The target is a universal stress protein from an unclassified Colwellia: MDKPMYIVGIDGSEWAKRALERAILLAEKTGAKVKLVQVINPILSEPFVVDGGIVPMIKNEDEKKIALNMLSFLRDQYKQSNVHLDSEVLRGDPAEILHDKTKTEHANMLFVGRRGRSPLSEIIVGSVSNKLAHSIGIPIVLVP

The starting design is a 63-residue minibinder: LTEEERLPPSRRAGRKLVRTLAALGEEANKTAAPEGYLVRRVGGSPVFTLTDDLFDAVMRVMS

In silico complex, binder last:
């Protein structure tokens, strides 16, 4: 018998950390498992081009390693919890990736921080939340 | 037995959580939050803003 699944969107912000905490505490009450999903947005990671060559920002493998280390750190903070924790790093548009992941994992709830990493990401996160809500078909929890 | 009563315990608790979020969020909307802030529907999905006060209230019910 499959346990319910809660997905938590992770972006390194304090709001995402609070969202994770609340998802875990609620999962302790419901018996759900929790999966941390960090989406690397390629637009924010592209190297830029200047006269005379390309200036690399962060290579894709380094970005993934940094993300995996952050997810490992977050999971370790809850190692004493009896809630089953899993994590994954994916690349792409956050709304599309989270939507697809909720479908493939048969998620029952999606938790995200009310705000994101920057003022520009607040605009993007708001758009992501609205886009997700129109198509995802499960409850969405915003954690301030 | 109703369909909900046939569900595994974790599935029943999950449905109770969503109902609790909705009920307590709508009540809090009446008194402490801007209209519709804590609970709204977009498309077919409920969207909850889980403030500290709402979370504490939900946890008391779910205990």
């Amino acid at each position: 018998m499959d346990k319910p699944m809660y997905i938590v969107g992770i972006d390194g912000s304090e709001w995402a950390k609070r969202a994770l905490e609340r998802a875990i505490l609620l999962a302790e009450k419901t018996g759900a498992k929790v999966k941390l999903v960090q989406v690397i947005n390629p637009i924010l990671s592209e190297p830029f081009v200047v006269d005379g060559g390309i200036v690399p920002m962060i290579k894709n493998e380094d970005e993934k390693k940094i993300a995996l280390n952050m997810l490992s750190f977050l999971r370790d903070q809850y190692k004493q919890s009896n809630v089953h924790l899993d994590s994954e790093v994916l690349r792409g548009d956050p709304a599309e990736i989270l939507h697809d992941k909720t479908k493939t994992e048969h998620a029952n709830m999606l938790f995200v921080g009310r705000r994101g990493r920057s003022p520009l990401s607040e605009i993007i996160v708001g758009s992501v939340s609205n886009k997700l809500a129109h198509s995802i078909g499960i409850p969405i929890v915003l954690v301030p | 037995l109703t369909e909900e009563e046939r569900l595994p315990p974790s599935r029943r608790a999950g449905r109770k959580l969503v109902r609790t979020l909705a009920a307590l969020g709508e009540e809090a909307n009446k008194t402490a939050a801007p209209e519709g802030y804590l609970v709204r529907r977009v498309g077919g999905s409920p969207v909850f803003t889980l403030t500290d006060d709402l979370f504490d209230a939900v946890m008391r019910v779910m205990s």

The site centers on the target's strand from Ile140 to Val143, which pairs with the binder's second strand. The binder's first helix lies against target Pro4, Leu26 and Thr30, while its second helix covers target Arg22, Leu25, Leu26 and Lys29. Structures and outcomes alike are computed, not measured, with changes judged by how the predicted interface scores. Each variant is built from and compared with the baseline, the best design so far.

## Variant 1

In the first helix, Ser10 to Ala alters a residue resting on target Pro4, and Gly14 to Asn one that only grazes target Thr30. The result is a predicted gain, and both changes enter the baseline. Ala10 adds target Gly31, while Asn14 meets target Pro4 and hydrogen-bonds to Tyr6. Filling the space beside the former glycine plausibly helps, though neither change is tested alone.

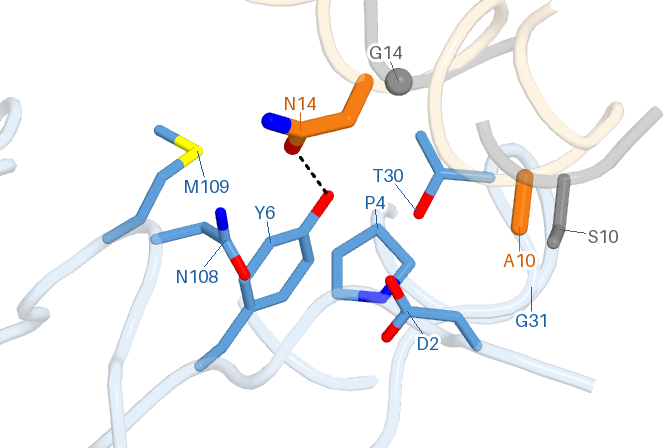
Ser10 to Ala and Gly14 to Asn, with old side chains in gray, new ones in orange, and target residues including Pro4, Tyr6 and Gly31 in blue. These views use one predicted model apiece and draw its polar contacts as dashes; a bond that most other predictions lack is treated as absent in the text.

## Variant 2

Thr20 to Ser and Asp56 to Glu affect one position in each helix, neither in steady contact with the target. Predicted binding is essentially unchanged, and the baseline stays. The new residues also make no lasting contact, which probably explains the indifference.

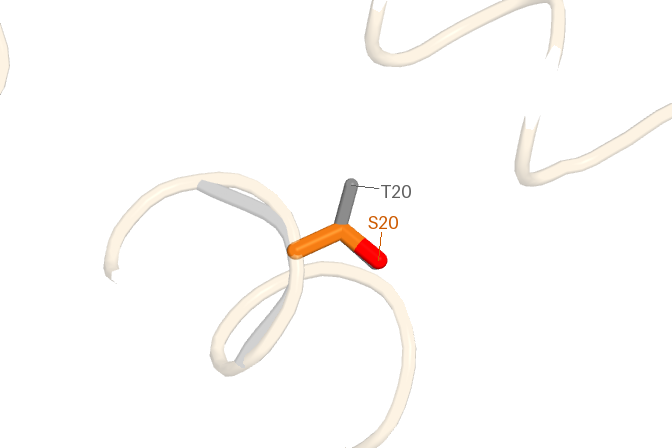
Thr20 to Ser, with no target residue near enough to draw.

## Variant 3

Pro46 to Ile and Phe48 to Met replace strand residues lying against target Pro139, while Asp52 to Trp replaces the second helix's salt-bridge partner for target Arg22. This variant is a poorer predicted binder. The strands still pair, but both strand side chains leave Pro139, and Trp52 merely rests against Arg22. Losing the aromatic ring at 48 or the charge pair could be responsible.

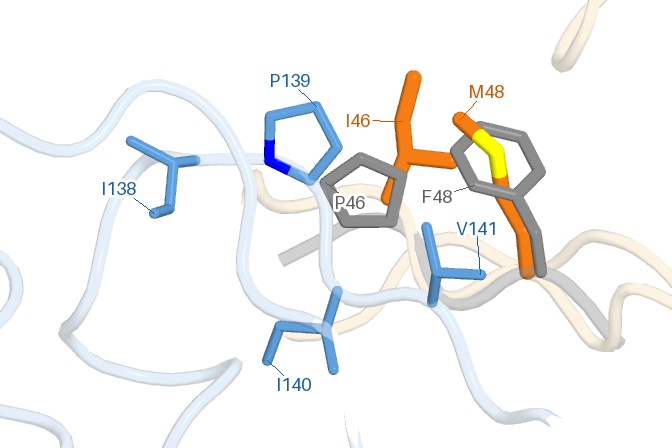
Phe48 to Met and Pro46 to Ile beside target Pro139, Ile140 and Val141.

## Variant 4

Ala10 to Ser, beside target Pro4 and Gly31, comes with Gly43 to Ala, at a loop position without steady contact, and Phe55 to Leu, over target Arg22, Leu25 and Leu26. By the score, the variant is level with the baseline, which is retained. Ser10 trades Pro4 for a hydrogen bond to the target's Asp2 backbone, Ala43 brushes the target, and Leu55 keeps only Arg22. A smaller hydrophobic residue at 55 seems tolerable, at least in this company.

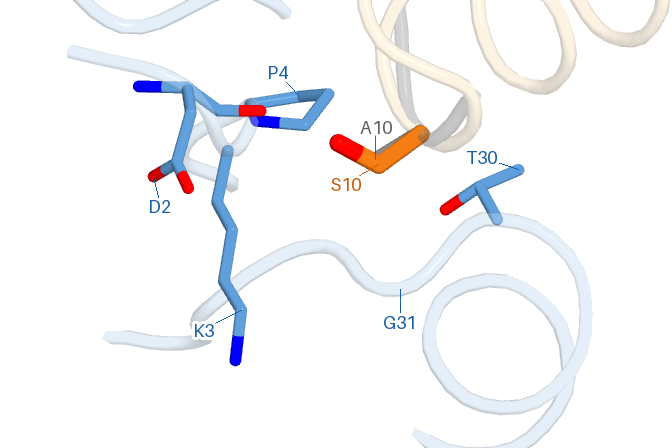
Ala10 to Ser near target Asp2, Pro4 and Gly31.

## Variant 5

Asn14 to Tyr replaces the partner of target Tyr6, Leu17 to Val shortens a helix residue touching target Leu26, Thr30 and Met109, and Val47 to Trp enlarges a strand residue over target Ile140 and Leu142. Together they are predicted to weaken binding. Both aromatics reach more of the target, but the hydrogen bond to Tyr6 disappears and Val17 falls short of Met109. Broader contact apparently need not mean a better fit.

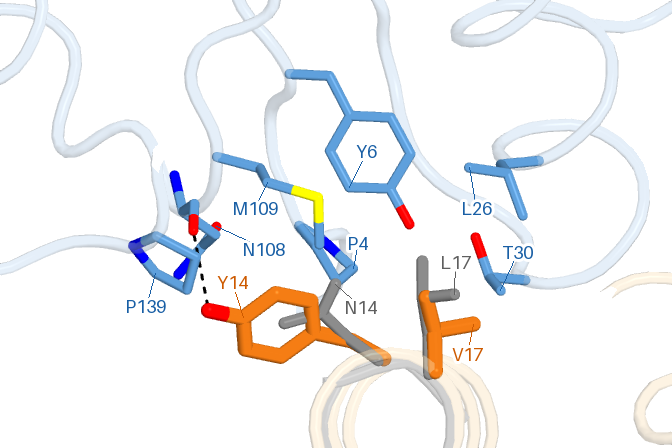
Asn14 to Tyr and Leu17 to Val among target Tyr6, Leu26, Thr30 and Met109.

## Variant 6

Arg11 to Gln alters a first-helix residue that forms a salt bridge with target Asp2, hydrogen-bonds to Lys3 and Asn108, and touches Pro4; Lys30 to Arg lies outside the interface. The computed effect is neutral. Gln11 keeps Pro4 and bonds to the backbone of target Met1, suggesting that the arginine's polar network is dispensable.

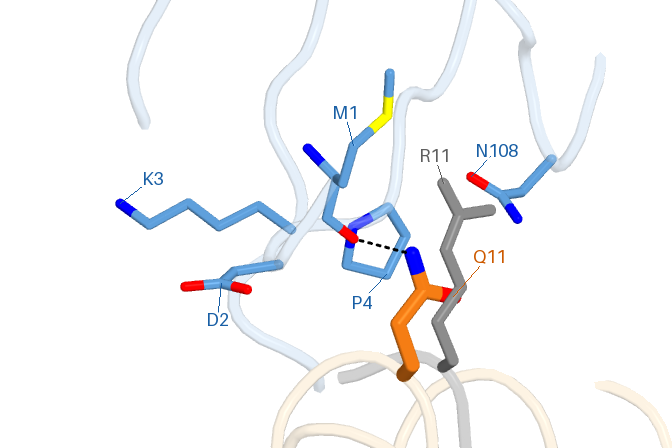
Arg11 to Gln near target Met1, Asp2, Pro4 and Asn108.

## Variant 7

Ala10 to Ser and Asn14 to His revisit the residues meeting target Pro4, Gly31 and Tyr6. Neither gain nor loss is predicted. His14 preserves the hydrogen bond to Tyr6 and also reaches target Asn108 and Met109. Its ring nitrogens may let it stand in for the amide of asparagine.

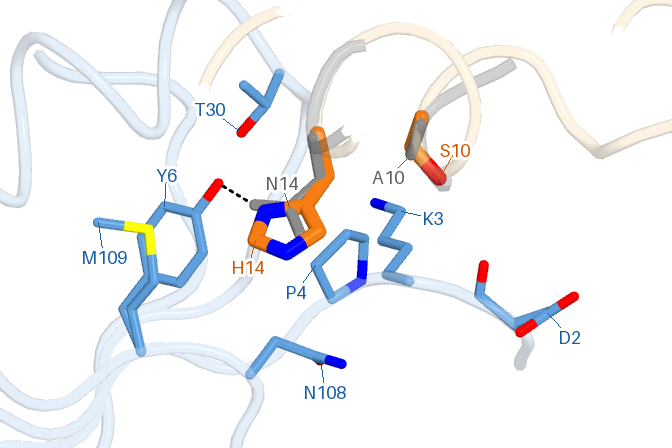
Asn14 to His and Ala10 to Ser with target Asp2, Pro4, Tyr6 and Met109.

## Variant 8

Arg11 to Leu removes the charge facing target Asp2, and Met59 to His alters a second-helix contact with target Lys29. The variant scores about as well as the baseline. Leu11 lies against target Asp2 and Pro4, and His59 still meets Lys29, so simple packing may suffice at both positions.

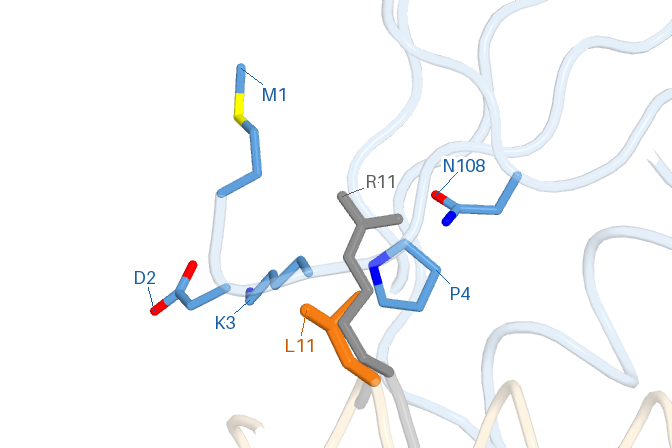
Arg11 to Leu beside target Asp2, Lys3 and Pro4.

## Variant 9

Ala10 to Leu adds bulk beside target Pro4 and Gly31, while Phe55 to Asp replaces the ring covering target Arg22, Leu25 and Leu26. A large predicted loss follows. The binder cannot be placed reliably, so its contacts are unknown. A carboxylate against two leucines is probably costly, although crowding at position 10 may contribute.

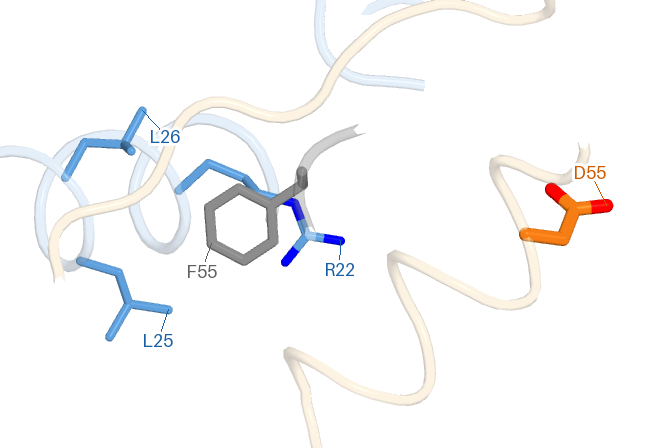
Phe55 to Asp, with the variant laid onto the baseline's pose beside target Arg22, Leu25 and Leu26.

## Variant 10

Val47 to Ile extends the side chain over target Ile140 and Leu142, and Val58 to Ser alters a second-helix residue that skims target Leu26. Predicted binding holds steady. Both keep the same partners, as might be expected of one conservative change and one peripheral change.

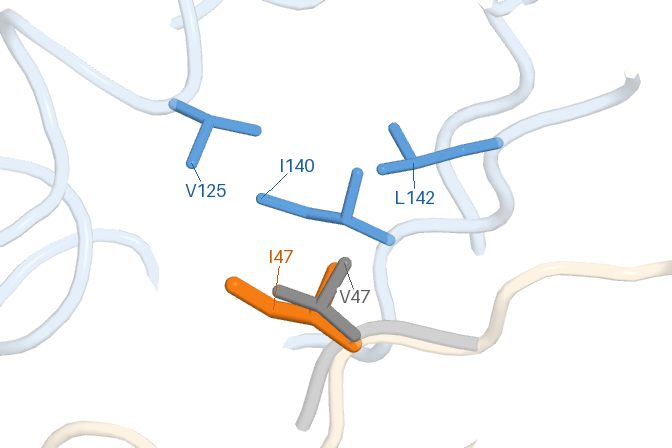
Val47 to Ile near target Val125, Ile140 and Leu142.

## Variant 11

Ala13 to Leu, on the first helix against target Thr30, is paired with Val58 to Thr, at the edge of target Leu26. The score shows no clear difference, leaving Variant 1 as the baseline. Neither residue finds a new partner, so the larger leucine appears simply to be accommodated.

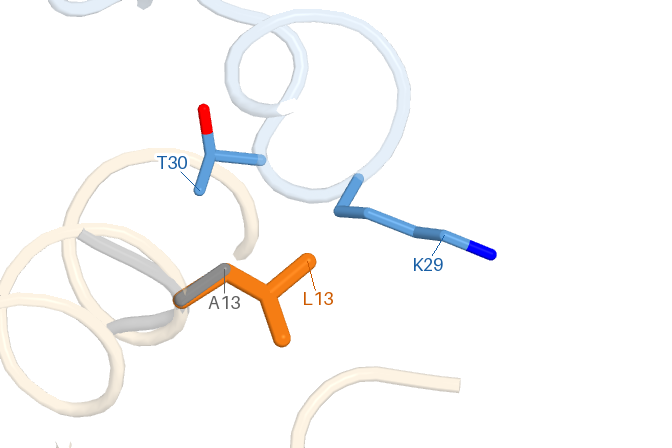
Ala13 to Leu beside target Lys29 and Thr30.

## Variant 12

Arg11 to Ser shortens the partner of target Asp2, Gly43 to Ser alters a free loop position, and Leu50 to Phe enlarges the residue just past the strand, against target Arg22 and Val141. The combination is computed to be unfavorable. Ser11 keeps only a bond to the Asp2 backbone. Phe50 adds target Leu26 and Val143, but binder Phe55 loses Leu26 and binder Thr49 loses target Pro144. The new ring may displace its neighbors.

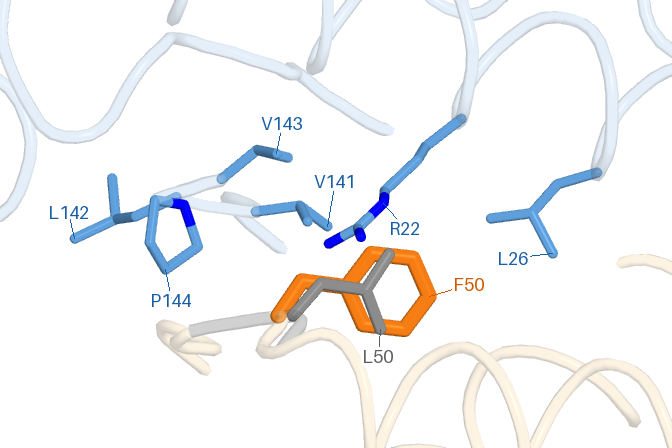
Leu50 to Phe among target Arg22, Leu26, Val141 and Val143.

## Variant 13

Leu1 to Met at the binder's free terminus accompanies Ala13 to Leu, against target Thr30, and Pro46 to Glu, which touches target Pro139 and pairs with Ile140. This variant is superior by the score and becomes the baseline, carrying all three changes forward. Glu46 leaves Pro139 but keeps the backbone pairing, and binder Val18 gains target Met109. The contacts offer no clear explanation. Proline generally suits strands poorly, so its removal may help, but that change is not isolated.

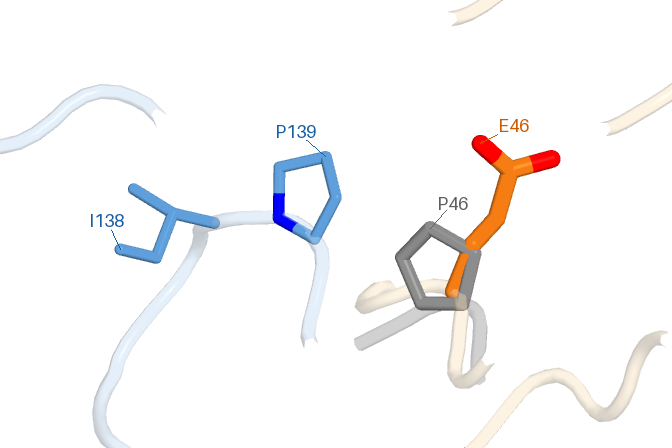
Pro46 to Glu beside target Ile138 and Pro139.

## Variant 14

Thr49 to Val removes a hydroxyl from the strand near target Pro144, and Phe55 to Trp enlarges the ring over target Arg22, Leu25 and Leu26. The pair is predicted to weaken binding greatly. Both retain their partners, so the contacts do not account for the loss. The indole may fit badly, or the hydroxyl may matter.

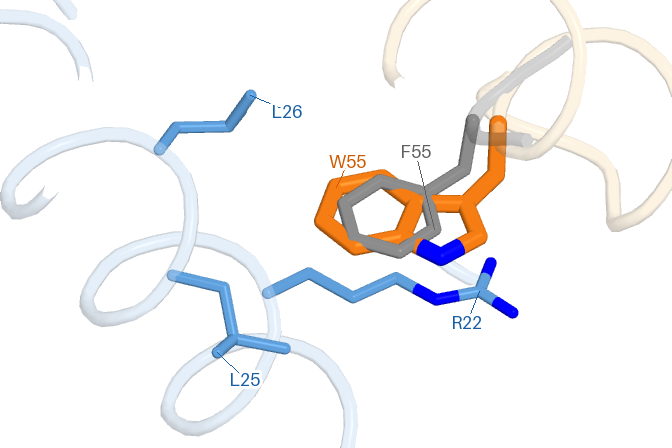
Phe55 to Trp against target Arg22, Leu25 and Leu26.

## Variant 15

Leu13 to Val faces target Thr30, Phe48 to Tyr sits over target Pro139 and Val141, and Met62 to Gln meets target Lys29 from the second helix. The outcome is a far poorer predicted binder. Val13 and Gln62 keep their partners, whereas Tyr48 loses Val141. A hydroxyl may be unwelcome on this nonpolar patch, and valine's low helix propensity could add to the cost.

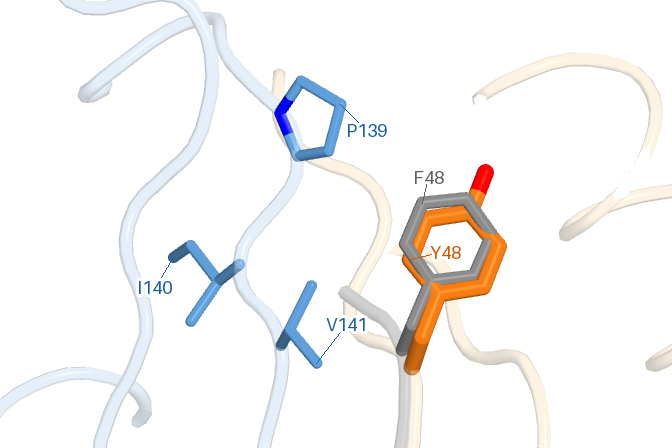
Phe48 to Tyr with target Pro139, Ile140 and Val141.

## Variant 16

Ser45 to Phe replaces a strand residue hydrogen-bonded to the backbone of target Ala133 and Gly137. Leu50 to Lys and Met62 to Asp put charges where the binder meets target Arg22, Val141 and Lys29. The predicted loss is large, and the binder adopts a different pose. Phe45 now touches target Val125, Lys50 has no steady partner, and Asp62 grazes target Tyr6 and Met109. Losing polar and hydrophobic anchors together probably undoes the original arrangement.

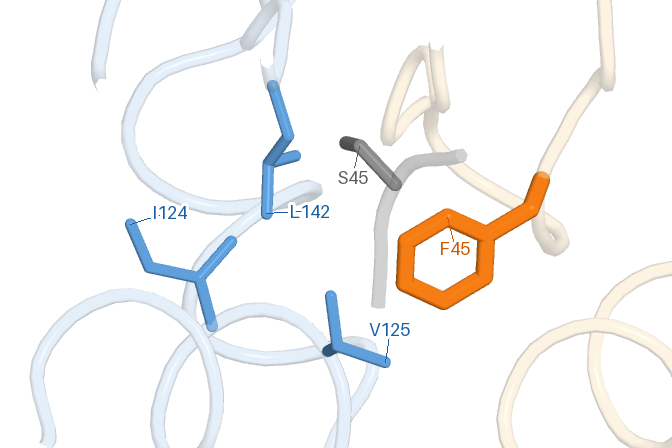
Ser45 to Phe, with the old binder laid onto the new pose near target Ile124, Val125 and Leu142.

## Variant 17

Arg40 to Lys alters a first-strand residue just reaching target Val125, and Phe55 to Gln replaces the ring over target Arg22, Leu25 and Leu26. The variant is inferior by the score. Lys40 makes no steady contact, Gln55 retains only Arg22, and binder Asp52 loses a salt bridge to target Arg18. Since leucine at 55 gives up the same leucine contacts without evident penalty, glutamine's polarity is a plausible cause.

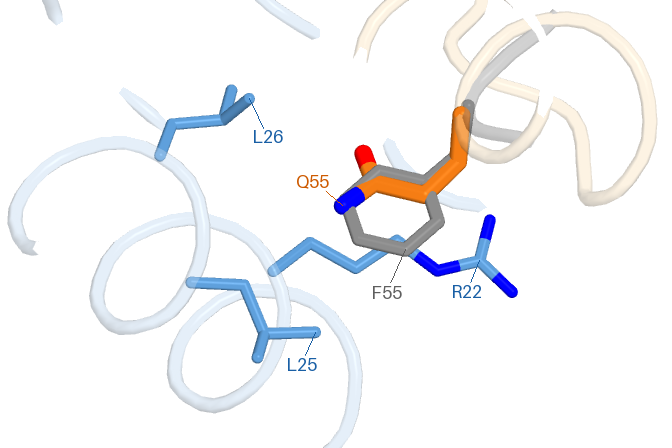
Phe55 to Gln beside target Arg22, Leu25 and Leu26.

## The resulting design

The best design is Variant 13, a far better predicted binder than the start. It carries Leu1 to Met, Ser10 to Ala, Ala13 to Leu, Gly14 to Asn and Pro46 to Glu.

Its sequence is: MTEEERLPPARRLNRKLVRTLAALGEEANKTAAPEGYLVRRVGGSEVFTLTDDLFDAVMRVMS

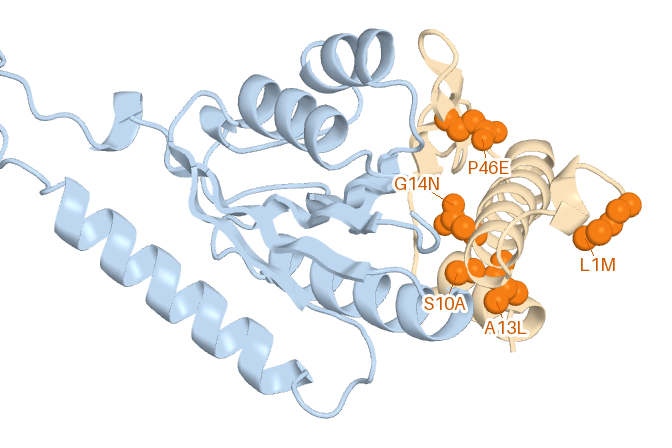
The final complex, with the target in pale blue, the binder in pale orange, and side chains that differ from the start as orange spheres.

## What the target favors

The predictions favor a binder strand paired with target Ile140 and Leu142, flanked by hydrophobic side chains of well-matched size. Because the changes come in groups, preferences at single positions remain inferences. Along the strand, the favored arrangement has a small hydrogen-bonding serine at 45, glutamate rather than proline at 46, valine or isoleucine at 47, and phenylalanine at 48 over target Pro139 and Val141, followed by leucine at 50. On the second helix, aspartate at 52 complements target Arg18 and Arg22, and phenylalanine at 55 covers target Leu25 and Leu26, with leucine a tolerated substitute.

On the first helix, the predictions favor a small residue at 10, asparagine or histidine at 14 to hydrogen-bond with target Tyr6, and leucine at 17. Binder positions 11, 20, 30, 56, 58 and 59 appear permissive. The changes to avoid are those that accompany predicted losses: polar or charged side chains at 48, 50, 55 and 62, loss of the acid at 52, and larger aromatics at 14, 45, 47, 50 and 55, even when they touch more of the target.